A tryptophan on a strand of acetolactate synthase from Jannaschia marked the site studied here, flanked by a glutamate on the same strand, helical leucines and an alanine-bearing loop. The binder was a nanobody, numbered sequentially along its chain. All structures and outcomes described here were computed, not measured.

Target sequence (possibly a single domain): MIRVAALLLAVATPVVAQETIPSGQALVLWEVMWERIEGGGTQAVLRFIAPGVAREGGTVGPEAALTDLDWLCATHAVPLSRLPAARADSVVITMMDRPVPRGVTDPDATQYFGLYTIENGECSPEDY

Starting nanobody: QVQLVETGGGSVQAGDSLTLSCAASERLSRFIFIGWYRQVPGKEREPVAALSAGSGRANYADSVEGRFTISRDNAKNTMYLRMSSLKPEDTAVYYCAAATRRLGDPPEDYWGQGTQVTVSS

Computed backbone of the complex, before any changes:
């Protein structure tokens, strides 16, 4: 009777922030920009393509899109802002159903925006 | 592991032009952005210019806009910074840097070793 000592390779997968965005929609980070804020500081602009928010054929409505924006700030913008190459004090997150250049109005496109400050690794939504 | 290598630094006179190159060990499309930073001794590194990988849009610091042009050659995995109308204030070590960010993975940045640019009056 051969007894093989079972090598217990407990593959402890680290708990990683999952790609489970609240709406379940697909997203692609399309454009990253930095803008200097008057008075000092840097604002990152993160612009995502999200076909799911389209007015026609989309499955993600306004409330779900706004919930997704908060999630993107916490799980995407905060970790990115800690990198020396990508440091930022605030962030604008844009979700567009199609590529819309910054500063261009496209009446057929759906866009959602969130403005956040990042303090102590946490997102604080800004109204205005 | 991603490697970035800068070349093209040197000493020039005010008003001259100089082109920096950044060769990456990976396709540039693997990054969310790639760009240039500079550092004067005793000061923090500051952003100079960057390209968004998706849109291809260039983003410049106010102090260099209109004088510097960032570009890329995807076939060579190389990014360039054409610096024209150079000023003594542009004297610094210039670093190429890039970042990756995929949902589900920790973001990482990568930096080159730096190349010196010196602009004499």
């Amino acid at each position: 009777m051969i007894r093989v000592a079972a090598l217990l390779l407990a593959v402890a997968t680290p708990v990683v922030a999952q790609e489970t965005i609240p709406s379940g929609q697909a997203l692609v980070l399309w454009e990253v920009m930095w803008e200097r804020i008057e008075g000092g500081g840097t604002q990152a602009v993160l612009r995502f393509i999200a076909p799911g928010v389209a007015r026609e054929g989309g499955t993600v409505g306004p409330e779900a899109a706004l919930t997704d924006l908060d999630w993107l700030c916490a799980t995407h913008a905060v970790p990115l802002s800690r990198l020396p190459a990508a440091r930022a004090d605030s962030v604008v997150i844009t979700m567009m159903d199609r590529p819309v250049p910054r500063g261009v109005t496209d009446p057929d496109a759906t866009q959602y925006f969130g403005l956040y400050t990042i303090e102590n690794g946490e997102c604080s939504p800004e109204d205005y | 592991q991603v490697q970035l290598v800068e070349t093209g630094g040197g000493s020039v006179q005010a008003g001259d032009s100089l082109t920096l190159s950044c060769a990456a060990s990976e396709r540039l499309s693997r990054f969310i952005f790639i760009g240039w930073y500079r550092q004067v001794p005793g000061k923090e590194r500051e952003p100079v210019a960057a390209l968004s990988a998706g849109s291809g849009r260039a983003n410049y610091a106010d102090s260099v806009e209109g004088r510097f042009t960032i570009s890329r050659d995807n076939a060579k995995n190389t990014m360039y910074l054409r610096m024209s109308s150079l000023k003594p204030e542009d004297t610094a070590v210039y670093y190429c840097a890039a970042a990756t960010r995929r949902l589900g993975d920790p973001p990482e940045d990568y930096w080159g070793q730096g190349t010196q640019v010196t602009v004499s009056s």

In the starting model, CDR2 lay along target W30 to W34, CDR3 reached the helical region around target H76 and L80, and framework Y37 and W111 met target A85. Each mutant was built on the best design so far, called the template. Mutations always refer to the binder.

## Mutant 1: F33A/L103G

F33 in CDR1 rested on target W34, A85 and A86, while L103 in CDR3 grazed target H76. Predicted binding moved sharply downward. No reliable pose emerged. Losing the aromatic ring between strand and loop was a plausible cause, although the mutations were not separated.

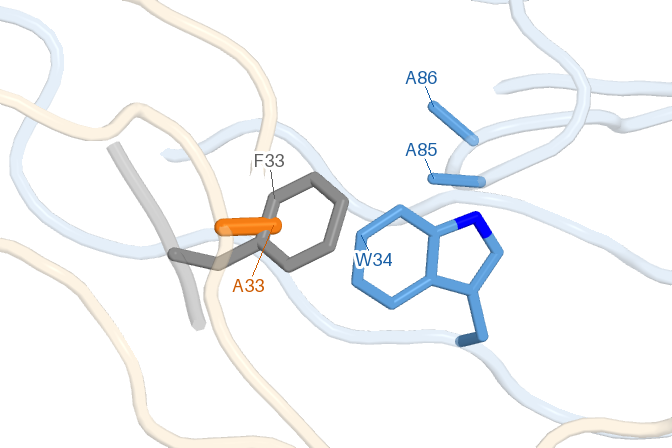
F33A laid onto the template's pose near target W34, A85 and A86, with the old side chain gray, the new one orange and target residues blue. Only one of the repeated predictions is pictured each time, with dashes for its possible hydrogen bonds; the discussion ignores those that don't recur across predictions.

## Mutant 2: G54Y/N59I

In CDR2, G54 brushed target W30, and N59 contacted target M33 and hydrogen-bonded to the W34 backbone. The mutant was predicted to bind far more weakly than the template. It could not be placed with confidence. Tyrosine may have crowded the strand, and isoleucine has no side-chain group for hydrogen bonding.

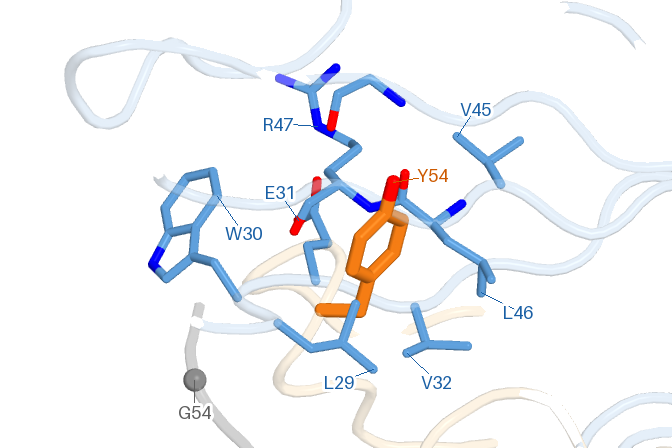
G54Y laid onto the template's pose near target L29 to V32.

## Mutant 3: R101S/D109F

In CDR3, R101 lay against target H76 and hydrogen-bonded to the T75 backbone. D109 contacted target L83 and A85, bonding to the latter's backbone. With both replaced, modelled binding worsened greatly. The pose was uncertain, perhaps because phenylalanine put bulk where a polar group had met the loop.

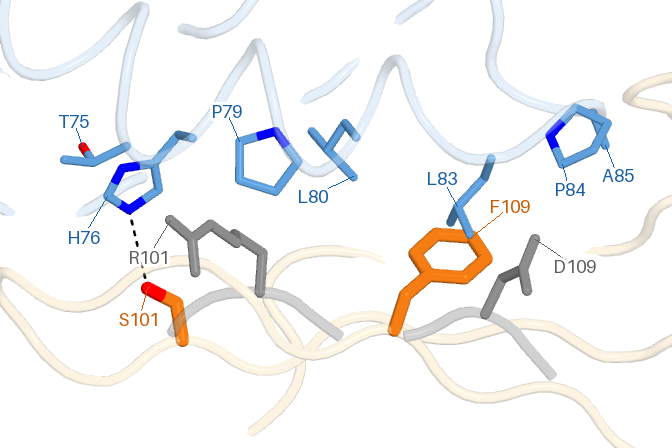
R101S/D109F near target T75, H76, L83 and A85.

## Mutant 4: I32L/A99V

I32 in CDR1 sat against target L29 and L80, and A99 in CDR3 just reached target L83. Computed binding was stronger than the template's. L32 kept only target L29, V99 settled against target L83, and F33 gained target V32, while R101 stopped packing on target H76. The pair probably fitted this hydrophobic surface better and was carried forward.

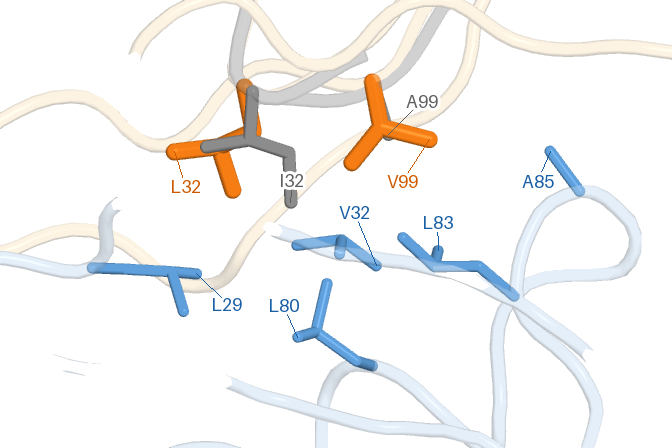
I32L/A99V near target L29, L80 and L83.

## Mutant 5: R101G

R101 still hydrogen-bonded to the target T75 backbone. On its replacement, predicted binding moved upward. G101 hardly touched target H76 and V99 left target L83, but L103 now nestled against target L27, L72 and H76. Glycine apparently gave CDR3 the room or flexibility to seat that leucine. This mutant became the template.

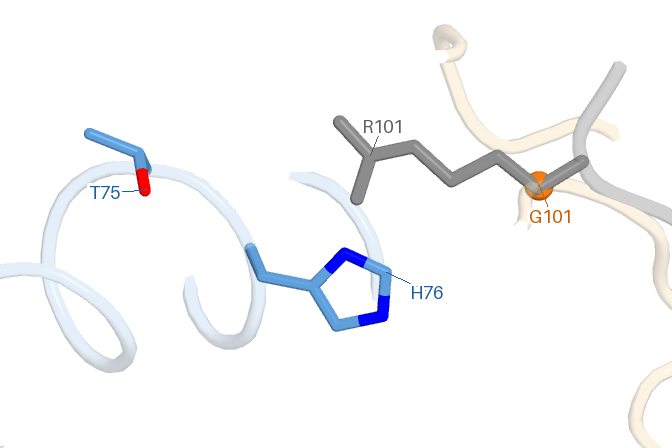
R101G beside target T75 and H76.

## Mutant 6: N59S/E108Q

N59 contacted target M33 and the W34 backbone, and E108 in CDR3 skimmed target L83. Mutant and template were predicted to bind about equally. S59 kept the backbone hydrogen bond, R57 took over the contact with target M33, and Q108 stayed peripheral. A small polar residue seemed sufficient at 59. The template was retained.

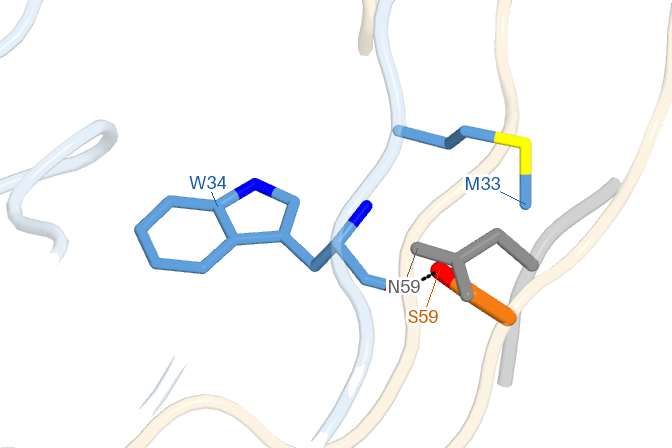
N59S beside target M33 and W34.

## Mutant 7: S55A/E108Q

S55 in CDR2 lay against target W30 and E31, pairing backbones with the former and hydrogen-bonding to the latter. E108 was marginal, as before. Modelled binding worsened. A55 made no lasting contact, and N59 lost its bond to target W34. Since E108Q had been tolerated in mutant 6, the missing serine hydroxyl was the likelier cause.

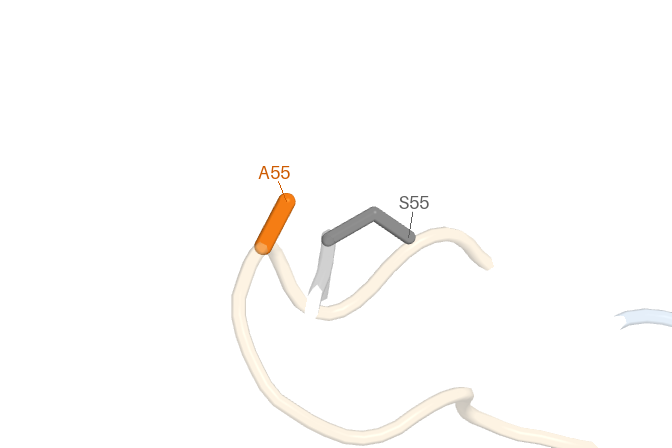
S55A, with the old binder laid onto the new pose and no target residue close enough to draw.

## Mutant 8: S55I/D109L

S55 hydrogen-bonded to target W30 and E31, and D109 to the target A85 backbone. Computed binding was far weaker than the template's. No dependable pose was found. Hydrophobic side chains had replaced polar anchors at both strand and loop, and either could have been responsible.

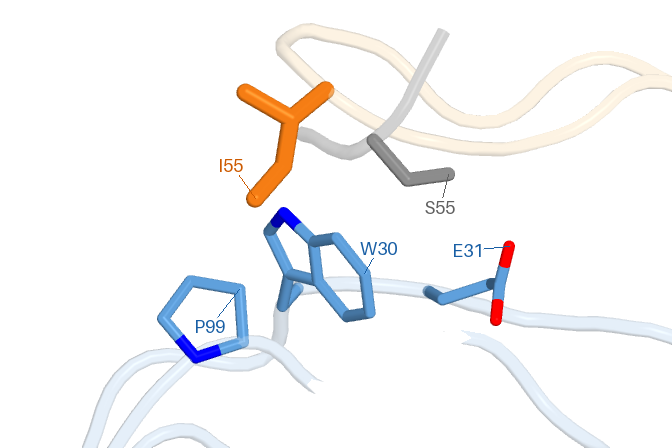
S55I laid onto the template's pose near target W30 and E31.

## Mutant 9: L103W

L103 occupied a largely hydrophobic patch formed by target L27, W71, L72 and H76. With tryptophan there, predicted binding moved downward. W103 held no stable contact, suggesting that the indole was too large to fit where leucine had.

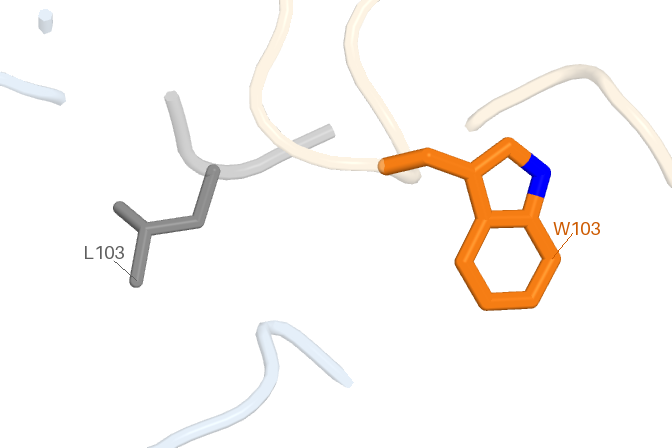
L103W, with the old binder laid onto the new pose and no target residue close enough to draw.

## Mutant 10: S52R/L103V

S52 in CDR2 contacted target E31 and hydrogen-bonded to the V32 backbone, while L103 filled its patch. The mutant was expected to bind much more weakly than the template. R52 lay along target E31 to M33 without that bond, and S55 lost its backbone pairing. V103 touched only target F48 and W71. Arginine may have pried CDR2 away, and valine may have been too short.

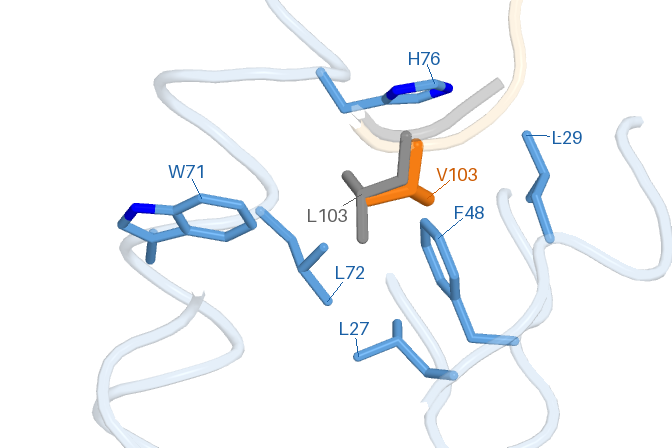
L103V near target L27, F48, W71, L72 and H76.

## Mutant 11: S52D/R57A

S52 sat beside target E31, with which R57 in CDR2 formed a salt bridge. Modelled binding worsened markedly. D52 kept the bond to target V32 but brought a negative charge close to E31, which A57 scarcely reached. S55 also came away from target W30. Repulsion and the lost bridge probably both contributed.

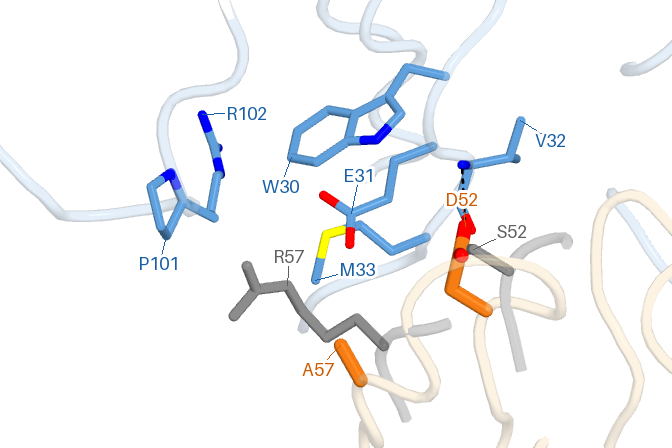
S52D/R57A near target W30 to M33.

## Mutant 12: D109E

D109 contacted target L83 and A85 and hydrogen-bonded to the A85 backbone. Computed binding was on par with the template's. E109 preserved these interactions and added target P84, so either acid appeared to suit the loop. The template stayed unchanged.

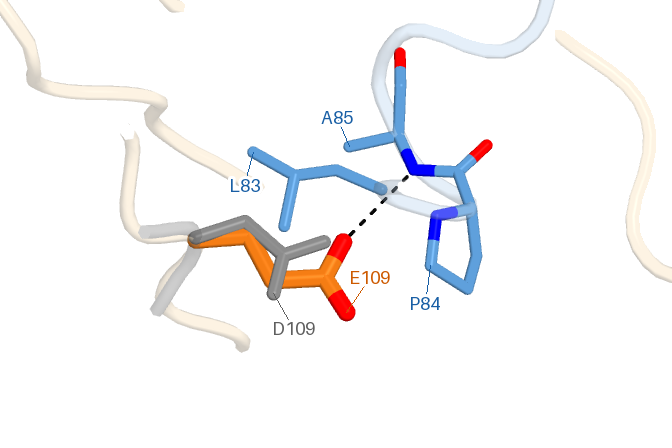
D109E beside target L83, P84 and A85.

## Mutant 13: F33I/R57L

F33 rested on target V32, W34 and A86, and R57 was salt-bridged to target E31. Predicted binding moved downward. I33 no longer reached target A86, L57 turned to target M33, and S55 lost its hold on target W30. New contacts, including a salt bridge from binder D62 to target R36, apparently did not compensate.

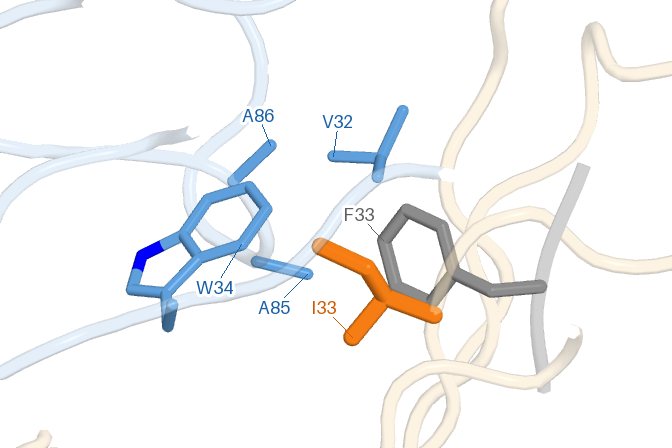
F33I near target V32, W34, A85 and A86.

## Mutant 14: S55I/G101Y

S55 anchored CDR2 to target W30 and E31, and G101 lay lightly against target H76. The mutant was predicted to bind far more weakly than the template. The pose shifted: I55 only brushed target E31, Y101 leaned on target H76, and L103 lost target L72. Both the strand pairing and the seating of CDR3 seemed disturbed.

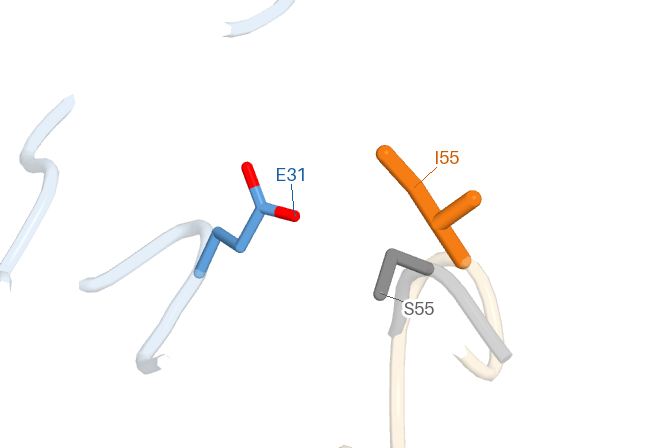
S55I near target E31, with the old binder laid onto the new pose.

## Mutant 15: A50I/N59Q

A50 in CDR2 touched the target tryptophan W34, while N59 bonded to its backbone and contacted target M33. Modelled binding improved. I50 and Q59 kept the same partners, and L103 gained target F48. Isoleucine may have covered the indole more fully while glutamine preserved the hydrogen bond, but neither was tested alone. Both entered the template.

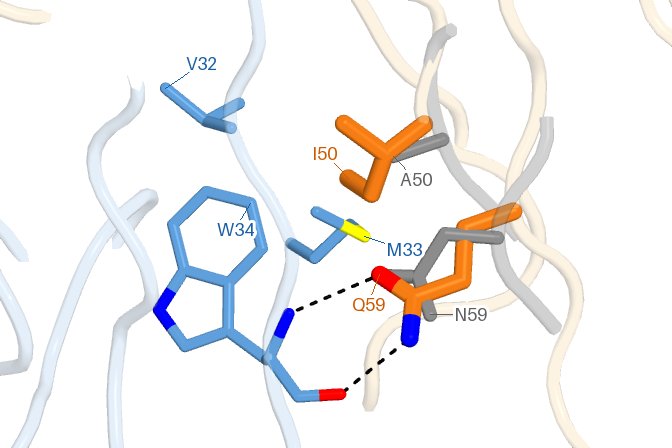
A50I/N59Q beside target V32, M33 and W34.

## Mutant 16: G104W

G104 in CDR3 made only glancing contact with target E19. Computed binding of the mutant was weaker than the template's. W104 lay against target I21 and W71, and P107 gained target L83, so the contacts did not explain the decline. The loop may have needed glycine's flexibility.

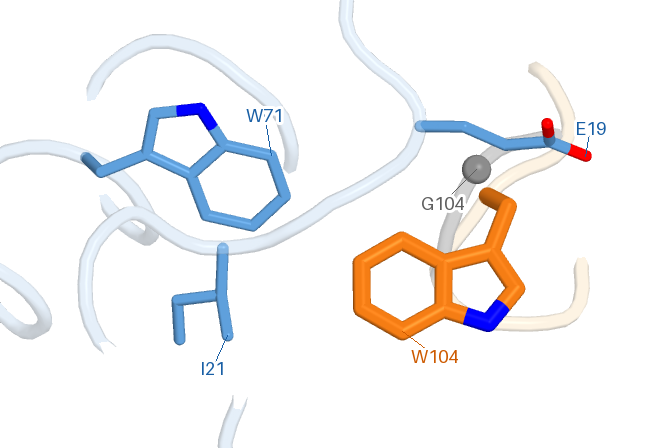
G104W near target E19, I21 and W71.

## Mutant 17: S55Y

S55 still hydrogen-bonded to target E31 and the W30 backbone. With tyrosine there, predicted binding fell steeply. Y55 touched target W30 but made neither bond, and S52 and R57 stopped packing against target E31. Together with the alanine and isoleucine mutants, this suggested that the position needed both small size and a hydroxyl.

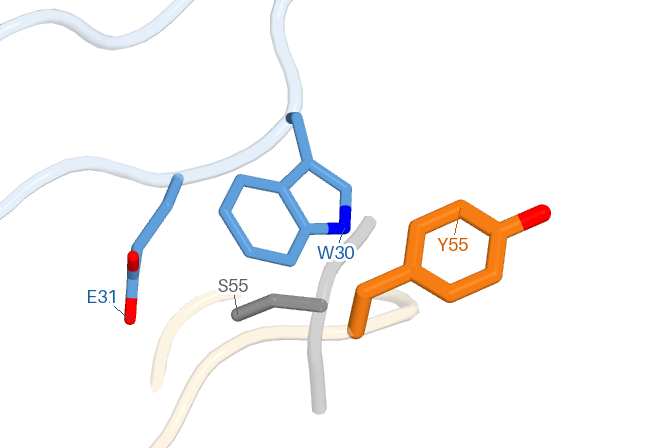
S55Y beside target W30 and E31.

## Final design and target preferences

The best design was mutant 15, carrying I32L/A50I/N59Q/A99V/R101G. It was predicted to bind far better than the starting nanobody, with a confidently modelled interface.

Final sequence: QVQLVETGGGSVQAGDSLTLSCAASERLSRFLFIGWYRQVPGKEREPVAILSAGSGRAQYADSVEGRFTISRDNAKNTMYLRMSSLKPEDTAVYYCAAVTGRLGDPPEDYWGQGTQVTVSS

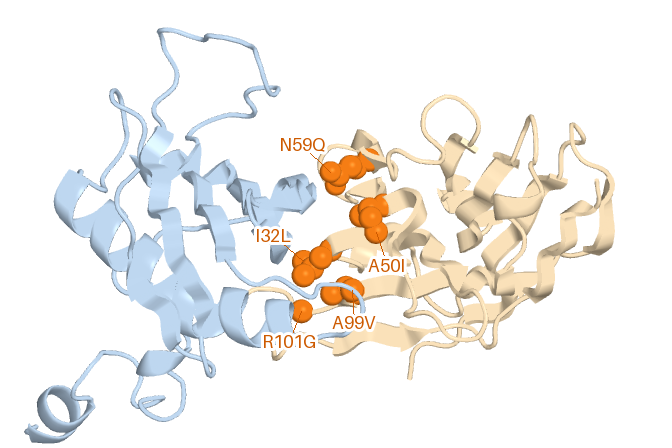
The final complex, with the target pale blue, the binder pale orange and side chains that differ from the start as orange spheres.

Along the target strand from W30 to W34, the predictions favored polar CDR2 residues that kept its hydrogen bonds: serine at 52 and 55, and glutamine, asparagine or serine at 59. Arginine at 57 complemented target E31, and hydrophobic F33 and I50 covered target W34. L32 met target L29, having arrived together with V99.

On the helical side, the models preferred leucine at 103 against target L27, F48, L72 and H76, with glycine at 101 and 104, while P107 lay on target P79 and L80. The loop around target A85 suited an acid at 109, supported by Y37 and W111, which were never varied.

The predictions disfavored tyrosine at 55 and tryptophan at 103 or 104. Evidence from paired mutations also argued against alanine or isoleucine at 55, a charge at 52, bulk at 54, a smaller residue at 33, and hydrophobic replacements at 57, 59 or 109.